Designing a minibinder against the chaperone CesT

The site on the Tir chaperone protein CesT, from Chlamydiota, posed a problem of mixed chemistry. It joined a helical surface to a stretch of β-sheet, with leucines and phenylalanines lying among arginines, lysine and glutamates. A binder had to cover the nonpolar patches while leaving the charged groups either paired or in water.

Target sequence: MMDPFAQLLNDLSLLLDTHLSPDKRGACKLNIEDTLHVQLEPDANREKLLFFSFLSEIPPGKFRENVLRDALKTNADLSTPGTLGFSERNNQLVLFANLNFHPLTAKEVLDFLHLFMAKAQAWKQAIATGQTSNLSPETIQKPLSPFDLKP

Starting binder, 92 residues: MKDLTTKELAKIVLSRMIEKYKDYPNLKKELSKILEKIDEIEDYYFISPIMILLAPSSKLSDKEKIEKFEEFLKKKLFDENGEFDINKYKLN

Folding the sequences together gives this model.
């Protein structure tokens, strides 16, 4: 039996020289410097790999309006991976993406994850400083080292 | 080249969403209504629905998420006759 998510995590484990496996919910969480978490999981049909990161809680008010307006601007620009959304249940800005499992290699996931995490960190930091209007693709795309990705 | 307005950016994102959900005719219809009237709607009333629909749900299938969002749009943006409730879209 070949579960493509479990196989992908096996292959990623080799690339990262660590152990990754699905948790009890069938997902895998990665931590970046204890400040940013990214969850990888299959979708309901197990055809797509979902990347998901909660960036920050944003309470109702003018600041939320400004952040969501800036996020909409970023979503209109397709130059960086990932889409920003708002989780009404958690009152949080989220970054997410999906990739089809077939064809998908662990190297492709790692390359994508580097870009995804750079965007997530830039947005999380910008929200914390109230400066989301200054985000650009160049400030979002910084390299990540393999040592930044931990189970 | 001019910076795009919030409504111009929303039109771009909505057009992509309408194409993405072309196989869900009720959602497509509701999104098209927003797009058609977007110049009459204050930014506040359409930004959040767009951003909420964009967010994934790991616990609901795409169909279930779409059904819930269709009901959200009907309750928040349209009256019982399916028309925009203009009084909800004006600043208080």
């Amino acid at each position: 039996m070949m579960d493509p998510f479990a196989q992908l995590l096996n292959d990623l484990s080799l690339l990262l020289d660590t152990h990754l496996s699905p948790d009890k919910r069938g997902a895998c969480k990665l931590n970046i410097e204890d400040t940013l978490h990214v969850q990888l999981e299959p979708d309901a049909n197990r055809e797509k790999l979902l990347f998901f990161s909660f960036l920050s809680e944003i309470p109702p008010g003018k600041f939320r309006e400004n952040v969501l307006r800036d996020a909409l601007k970023t979503n209109a620009d397709l130059s960086t991976p990932g889409t920003l959304g708002f989780s009404e249940r958690n009152n949080q800005l989220v970054l997410f993406a999906n990739l089809n499992f077939h064809p998908l290699t662990a190297k492709e996931v790692l390359d994508f994850l580097h870009l995804f995490m750079a965007k997530a960190q830039a947005w999380k930091q910008a929200i914390a400083t109230g400066q989301t209007s200054n985000l650009s693709p160049e400030t979002i795309q910084k390299p990540l080292s393999p040592f930044d990705l931990k189970p | 080249m001019k910076d795009l307005t919030t409504k111009e950016l929303a039109k771009i994102v909505l057009s992509r969403m309408i194409e993405k959900y072309k196989d869900y005719p009720n959602l497509k219809k509701e999104l098209s209504k927003i797009l058609e009237k977007i110049d009459e709607i204050e930014d506040y009333y359409f930004i959040s629905p767009i951003m909420i629909l964009l967010a994934p749900s790991s616990k609901l299938s795409d169909k279930e998420k779409i059904e819930k969002f269709e009901e959200f749009l009907k309750k928040k943006l349209f009256d019982e006759n399916g028309e925009f409730d203009i009084n909800k879209y004006k600043l208080n």

Every structure and affinity judgment here came from computational prediction, and none was measured.

In the starting model, the binder's first helix lay against target residues R69, L72, K73, N75 and A76. Its third helix ran from target E65 and L68 to the strand around G85, and the following loop reached target F52 and F96. A script chose the replacements, and each mutant was built from and compared with the current lead, initially the starting binder. Replacements always refer to binder positions.

Mutant 1. Together, R16K, S58K and K59D were expected to reduce affinity. Binder R16 had hydrogen-bonded to the backbone of target N75 and A76 and rested against A76 and L78. Lysine keeps the charge but lacks the broad guanidinium group that can serve several acceptors at once. In the loop, binder S58 had grazed target E41, and K59 had sat near the like-charged target R89. The mutant could not be placed reliably on the target, so its contacts were unknown and no one replacement could be blamed. The starting binder stayed.

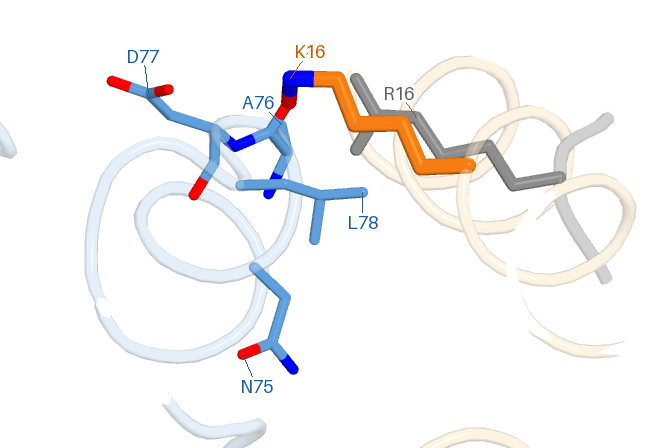
R16K near target N75, A76, D77 and L78, with the old side chain in gray, the new one in orange and target residues in blue. Throughout, dashed lines are the polar contacts of just the one model drawn; the text follows the consensus of the predictions, so the two can differ.

Mutant 2. R16Y, A55N and F72V were expected to reduce affinity sharply. Tyrosine removed the charge and most of the hydrogen-bond donors at position 16. Binder A55 had lain against target G85 and F86, while binder F72 had only brushed target E88. Again no trustworthy complex emerged, and the mutant was dropped. Loss of R16 was common to both mutants so far, which made it a suspect without isolating it.

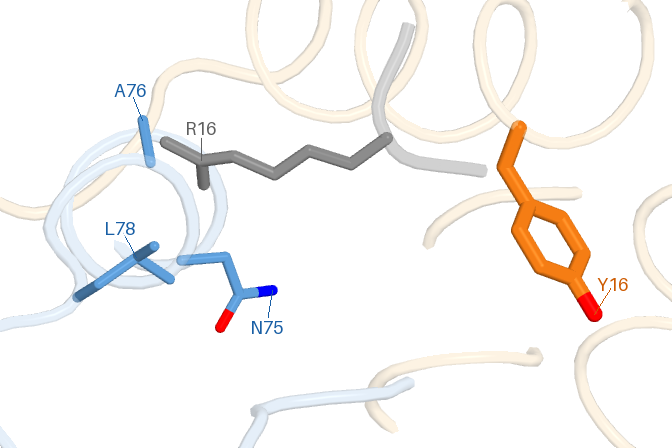
R16Y, laid onto the earlier pose, with target N75, A76 and L78.

Mutant 3. With A55L alone, a large reduction in affinity was expected. The alanine methyl group had fitted against the target strand at G85 and F86, and leucine left the binding geometry unresolved. A poor fit at this close approach was a plausible cause, though no contacts were available to confirm it. Added hydrophobic surface was evidently not enough, and A55 was retained.

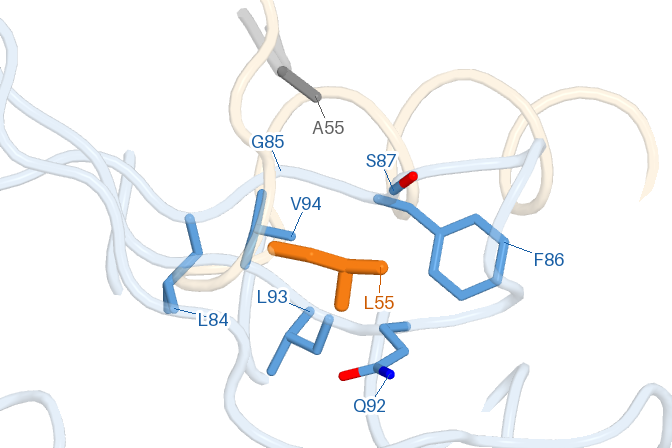
A55L, laid onto the earlier pose, with target G85, F86, S87 and V94.

Mutant 4. L9M was expected to enhance affinity greatly. Both leucine and methionine at this first-helix position packed against target K73 and A76, so the contacts did not explain the gain. Methionine is unbranched and more flexible, and it may have settled more easily between the helices, but that was only an inference. This mutant became the current lead.

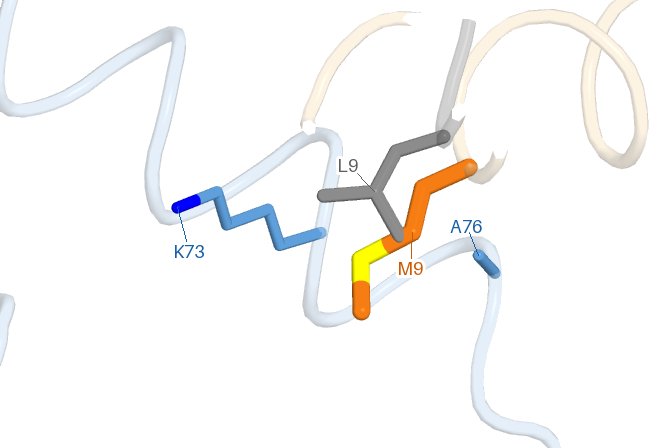
L9M with target K73 and A76.

Mutant 5. The combination of I47W, M51F and A55H was expected to reduce affinity severely. In the third helix, binder I47 had covered target L68 and R69. Binder M51 had nestled among target L68, A71, L72, L84 and G85, with its backbone hydrogen-bonded to that of target F86. These residues and A55 all became rigid rings, and the model found no dependable placement. Crowding was a reasonable guess, although the effects could not be separated. The current lead was kept.

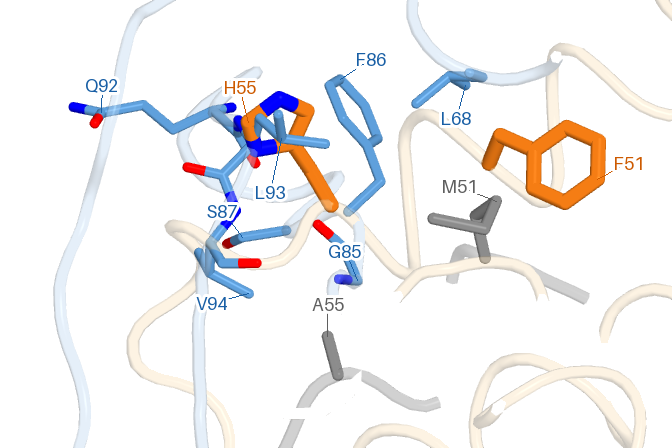
M51F and A55H, laid onto the earlier pose, with target L68, G85, F86, S87 and V94.

Mutant 6. An enhancement of affinity was expected from S58R. The short serine in the binder's loop had scarcely reached target E41, whereas arginine formed a salt bridge with it. The new side chain also came near the positively charged target R25, but the longer reach and new pairing apparently outweighed any repulsion. R58 was carried forward in the new current lead.

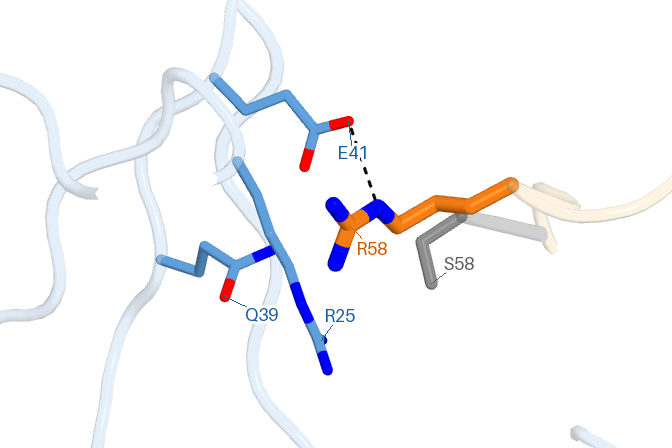
S58R with target R25, Q39 and E41.

Mutant 7. M9A, S48E and I66V were jointly expected to enhance affinity. At binder position 9, alanine packed against target L72 and K73, where methionine had met K73 and A76. Binder S48 had hardly touched target L68; glutamate lay against it and formed a salt bridge with target R64, despite the nearby negative charge of target E88. Position 66 made no lasting target contact with either side chain.

Elsewhere, binder T6 gained a hydrogen bond to target R69 and binder R58 settled against target F52, while binder K59 lost contact with target R89. These shifts suggested a small reseating of the binder, though no single replacement could claim the benefit. All three entered the current lead.

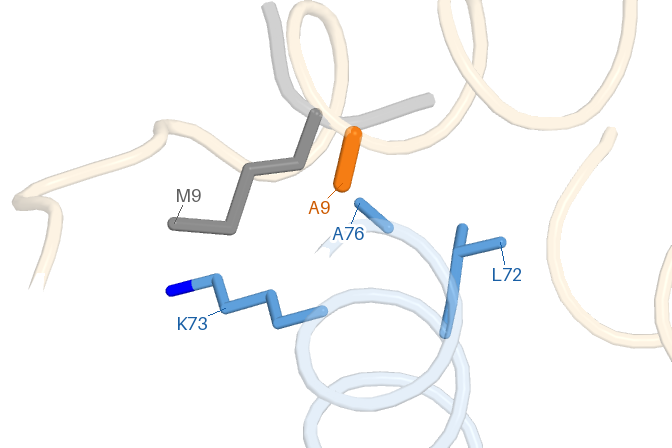
M9A with target L72, K73 and A76.

Mutant 8. T5Q, A9Q and M51T were expected to reduce affinity by a wide margin. Threonine at binder position 51 kept the backbone hydrogen bond and lay against target L68, G85 and F86, but it did not reach A71, L72 or L84. Shortening this side chain probably left a nonpolar hollow underfilled. However, binder Q9 also put a polar amide against target L72, K73 and A76, position 5 lost its faint touch on target K73, and binder T6 stopped packing against target R69. The cause remained uncertain, and the mutant was discarded.

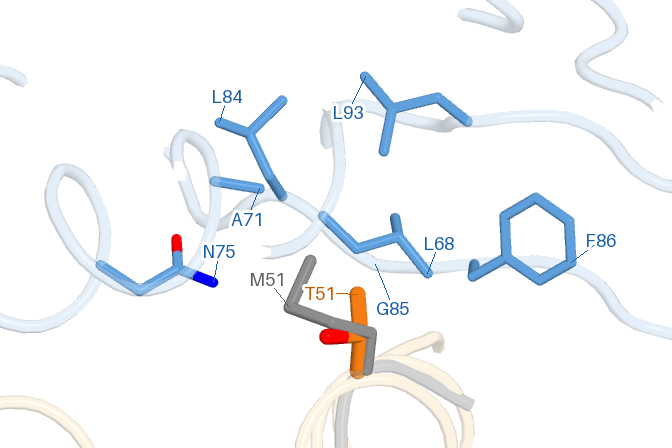
M51T with target L68, A71, L84, G85 and F86.

Mutant 9. I52V was expected to leave affinity essentially unchanged. Valine in the third helix met target F86 and E88 just as isoleucine had, and binder R58 picked up some packing against target E41. Both side chains are β-branched and nonpolar, and isoleucine's extra carbon seemed to add little. The current lead stood.

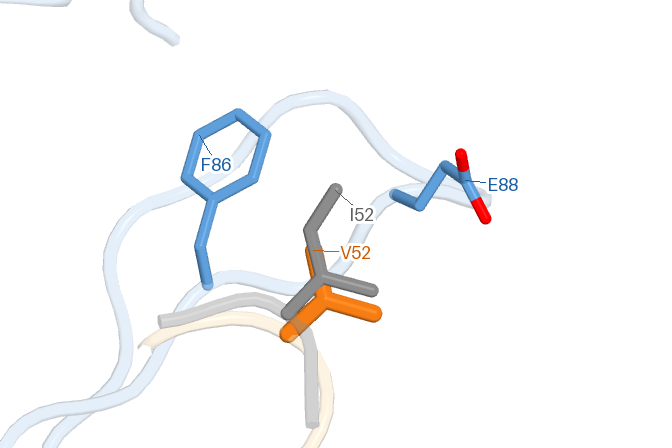
I52V with target F86 and E88.

Mutant 10. When I52V was combined with A55D and K59G, affinity was expected to be enhanced. Binder V52 still met target F86 and E88. Binder A55 had touched target G85, whereas aspartate lay against F86 and S87. Glycine made no persistent contact but removed a lysine that had been close to target R25, plausibly easing repulsion. Binder R58 also gained packing against target L50, and binder F72 against target E88. Since I52V alone had been neutral, the benefit probably involved one or both loop replacements. This mutant became the current lead, with all three retained.

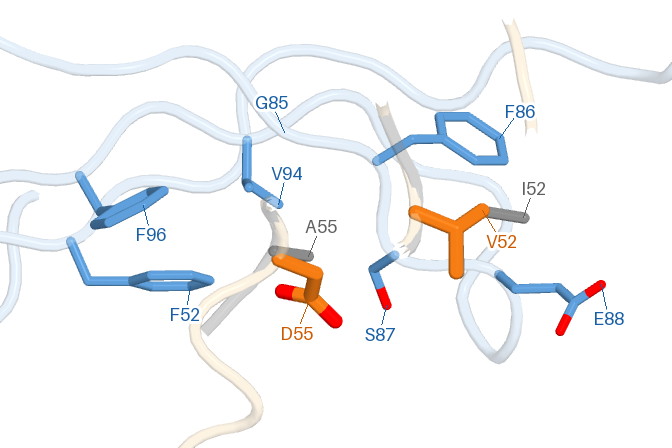
A55D and I52V with target G85, F86, S87 and E88.

Mutant 11. Little change in affinity was expected from A10M, L54Q and R58M. Binder M10 packed against target L72, which alanine had only skimmed, and Q54 kept leucine's contact with target T83. Binder M58 gave up the salt bridge but still lay along target E41, L50 and F52. Binder L4 and E48 gained contacts with target A76 and F86, respectively, while T6 lost packing against target R69. Packing may therefore have supplied part of the value of R58, unless gains elsewhere masked a loss. Nothing was carried forward.

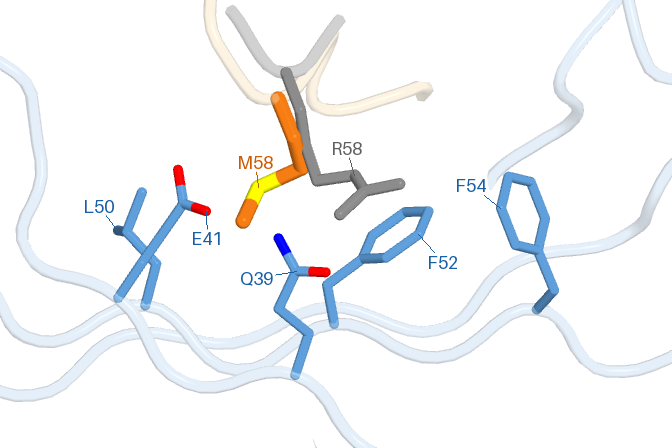
R58M with target E41, L50 and F52.

Mutant 12. T6S, R16A and V52I were expected to reduce affinity drastically. Binder T6 had both packed against and hydrogen-bonded to target R69, and serine lacks its methyl group. Alanine could not supply the hydrogen bonds from binder R16 to the backbone of target N75 and A76. No credible docked structure was obtained. Because isoleucine and valine had earlier been interchangeable at binder position 52, suspicion fell mainly on the first-helix replacements. The current lead remained.

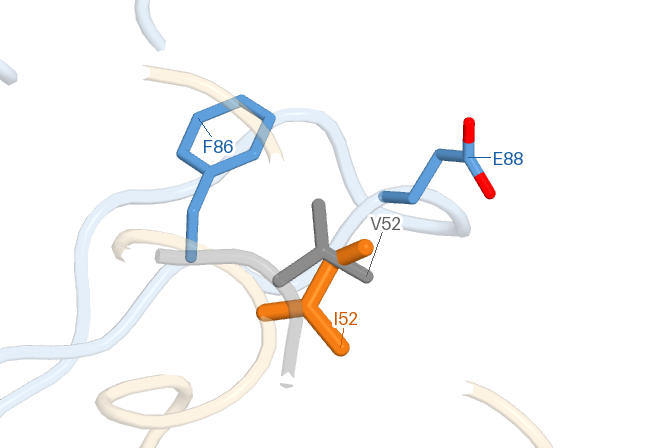
V52I, laid onto the earlier pose, with target F86 and E88.

Mutant 13. For I86Y, the expected affinity stayed about level. This binder loop position had no sustained contact with the target as either isoleucine or tyrosine, so the new ring and hydroxyl apparently had nothing to engage. The replacement was not kept.

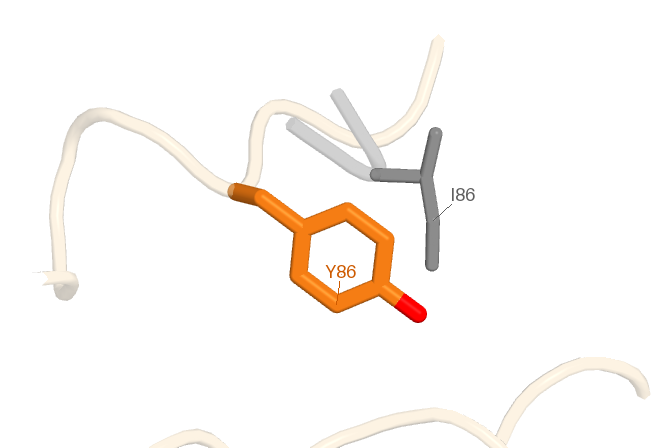
I86Y, with the old binder laid onto the new pose and no target residue near enough to be drawn.

Mutant 14. L54Q, D55N and I86F were expected neither to enhance nor to reduce affinity appreciably. Binder Q54 stayed against target T83 and added a hydrogen bond to target N75. Binder N55 kept contact with target F86 and hydrogen-bonded to its backbone, but no longer packed against S87. Binder position 86 remained out of contact. Binder E48 gained packing against target F86, while V52 lost it against target E88. The new hydrogen bonds may merely have repaid the cost of taking amides out of water, and the negative charge at position 55 appeared dispensable. The current lead was unchanged.

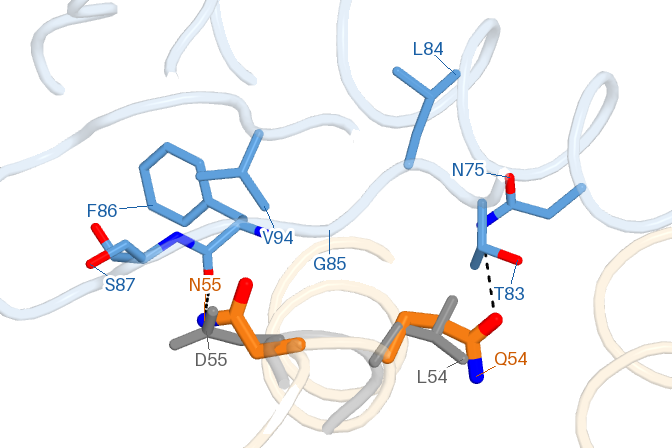
D55N and L54Q with target N75, T83, F86 and S87.

Mutant 15. F46M was expected to have little effect on affinity. This third-helix phenylalanine had made only glancing contact with target L72, and methionine made none consistently. Binder E48 again gained packing against target F86. Position 46 seemed peripheral to the interface, and F46 stayed.

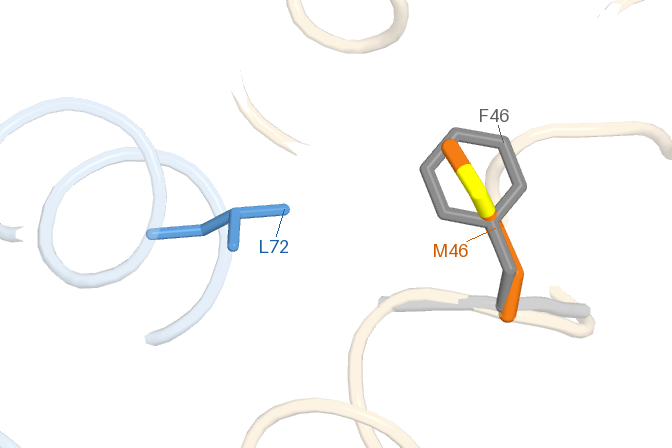
F46M with target L72.

Mutant 16. Affinity was expected to hold steady with E48A. Alanine lost the salt bridge to target R64 and most of the packing against target L68, but it also removed a negative charge near target E88. Those effects may have cancelled. The result argued against crediting that salt bridge for the gain in mutant 7, although E48 remained in the current lead.

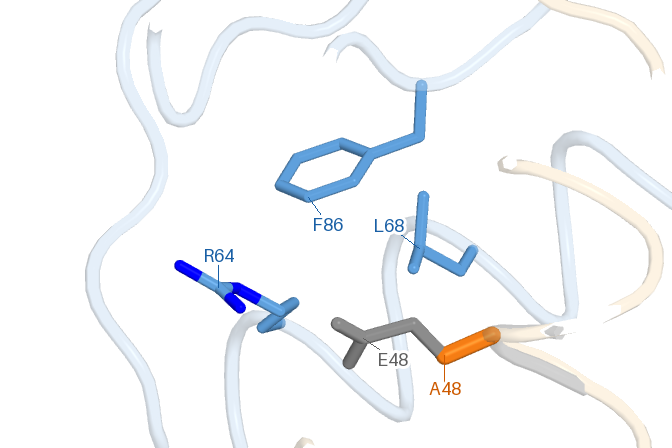
E48A with target R64, L68 and F86.

Mutant 17. D43E, I50L and D55Y were expected to reduce affinity. Binder E43 formed a salt bridge with target R69, which aspartate had scarcely touched, and binder position 50 still only grazed target L72. Binder Y55 extended beyond target F86 and S87 to F52, F54, G85, V94 and F96. Meanwhile, binder T6 lost its hydrogen bond to target R69, binder R58 left target L50, and binder K76 lost a salt bridge with target E88. The new contacts may have come at the expense of established ones, and the mutant was set aside.

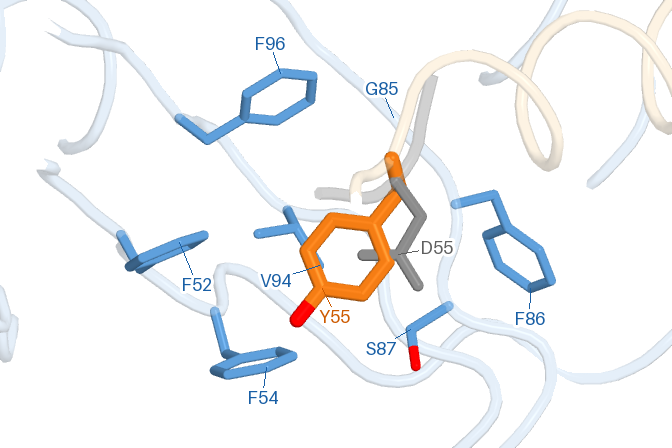
D55Y with target F52, F54, F86, S87, V94 and F96.

Mutant 18. A reduction in affinity was expected for K2R, V13M and R58K. Binder position 2 stayed clear of the target, and M13 met the same target residues as valine, namely L72, N75 and A76. Binder K58 lost the salt bridge with target E41 and the packing against F52, only brushing E41 and L50. Binder L4 gained contact with target A76, but binder K76 lost its pairing with target E88. Lysine seemed to preserve the charge of arginine without its fit, though the larger residue at position 13 could also have contributed. The current lead was retained.

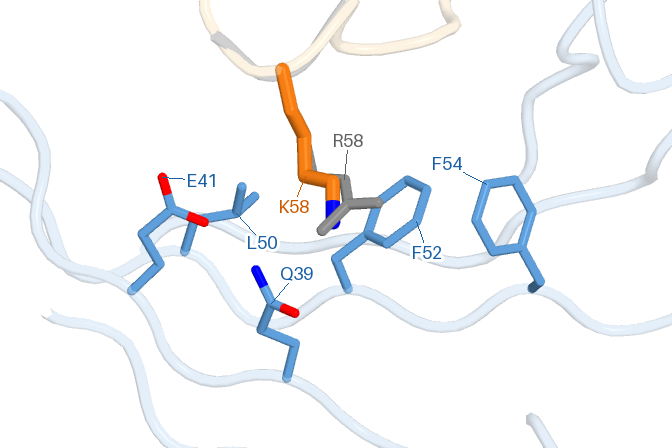
R58K with target E41, L50 and F52.

The best design overall was mutant 10, which differed from the start by L9A, S48E, I52V, A55D, S58R, K59G and I66V. Its interface was modelled with confidence, and its expected affinity was greatly enhanced over that of the starting binder.

Final binder: MKDLTTKEAAKIVLSRMIEKYKDYPNLKKELSKILEKIDEIEDYYFIEPIMVLLDPSRGLSDKEKVEKFEEFLKKKLFDENGEFDINKYKLN

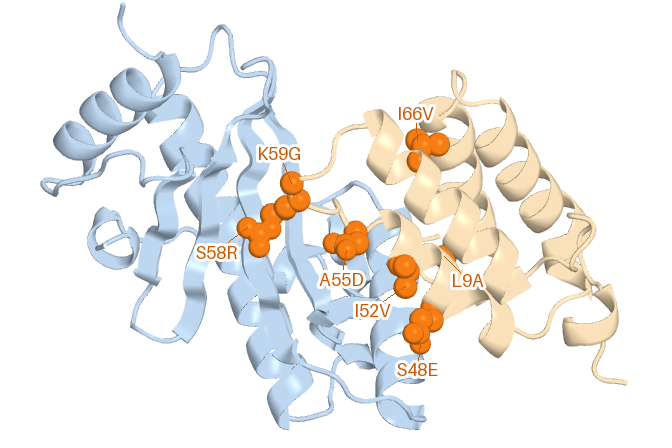
The whole final complex, with the target in pale blue, the binder in pale orange and the side chains that differ from the start as orange spheres.

Against the target's helical surface, the predictions favored binder T6 hydrogen-bonded to R69, nonpolar residues at binder positions 9 and 13 near L72, K73 and A76, and binder R16 on the backbone of N75 and A76. Methionine at position 9 clearly outperformed leucine, and alanine served in the best design. Every mutant lacking R16 fared worse, although each carried other replacements. At the center, the predictions favored keeping binder I47 over target L68 and the long, flexible binder M51 between the target's helix and strand, with its backbone bonded to target F86. Valine or isoleucine suited binder position 52.

Over the target's sheet, the predictions favored alanine or a compact polar residue at binder position 55, with binder P56 against target F52 and F96. Position 58 did well with a long side chain lying along target E41, L50 and F52, with arginine best supported, and the best design had no positive charge at position 59. Leucine at 55 was the clearest choice to avoid. Rings at 47, 51 or 55, threonine at 51, glutamine at 9 and lysine at 58 were also disfavored, though only in combinations. Binder positions 46, 48, 54 and 86 appeared tolerant, and extra contacts alone did not guarantee higher predicted affinity.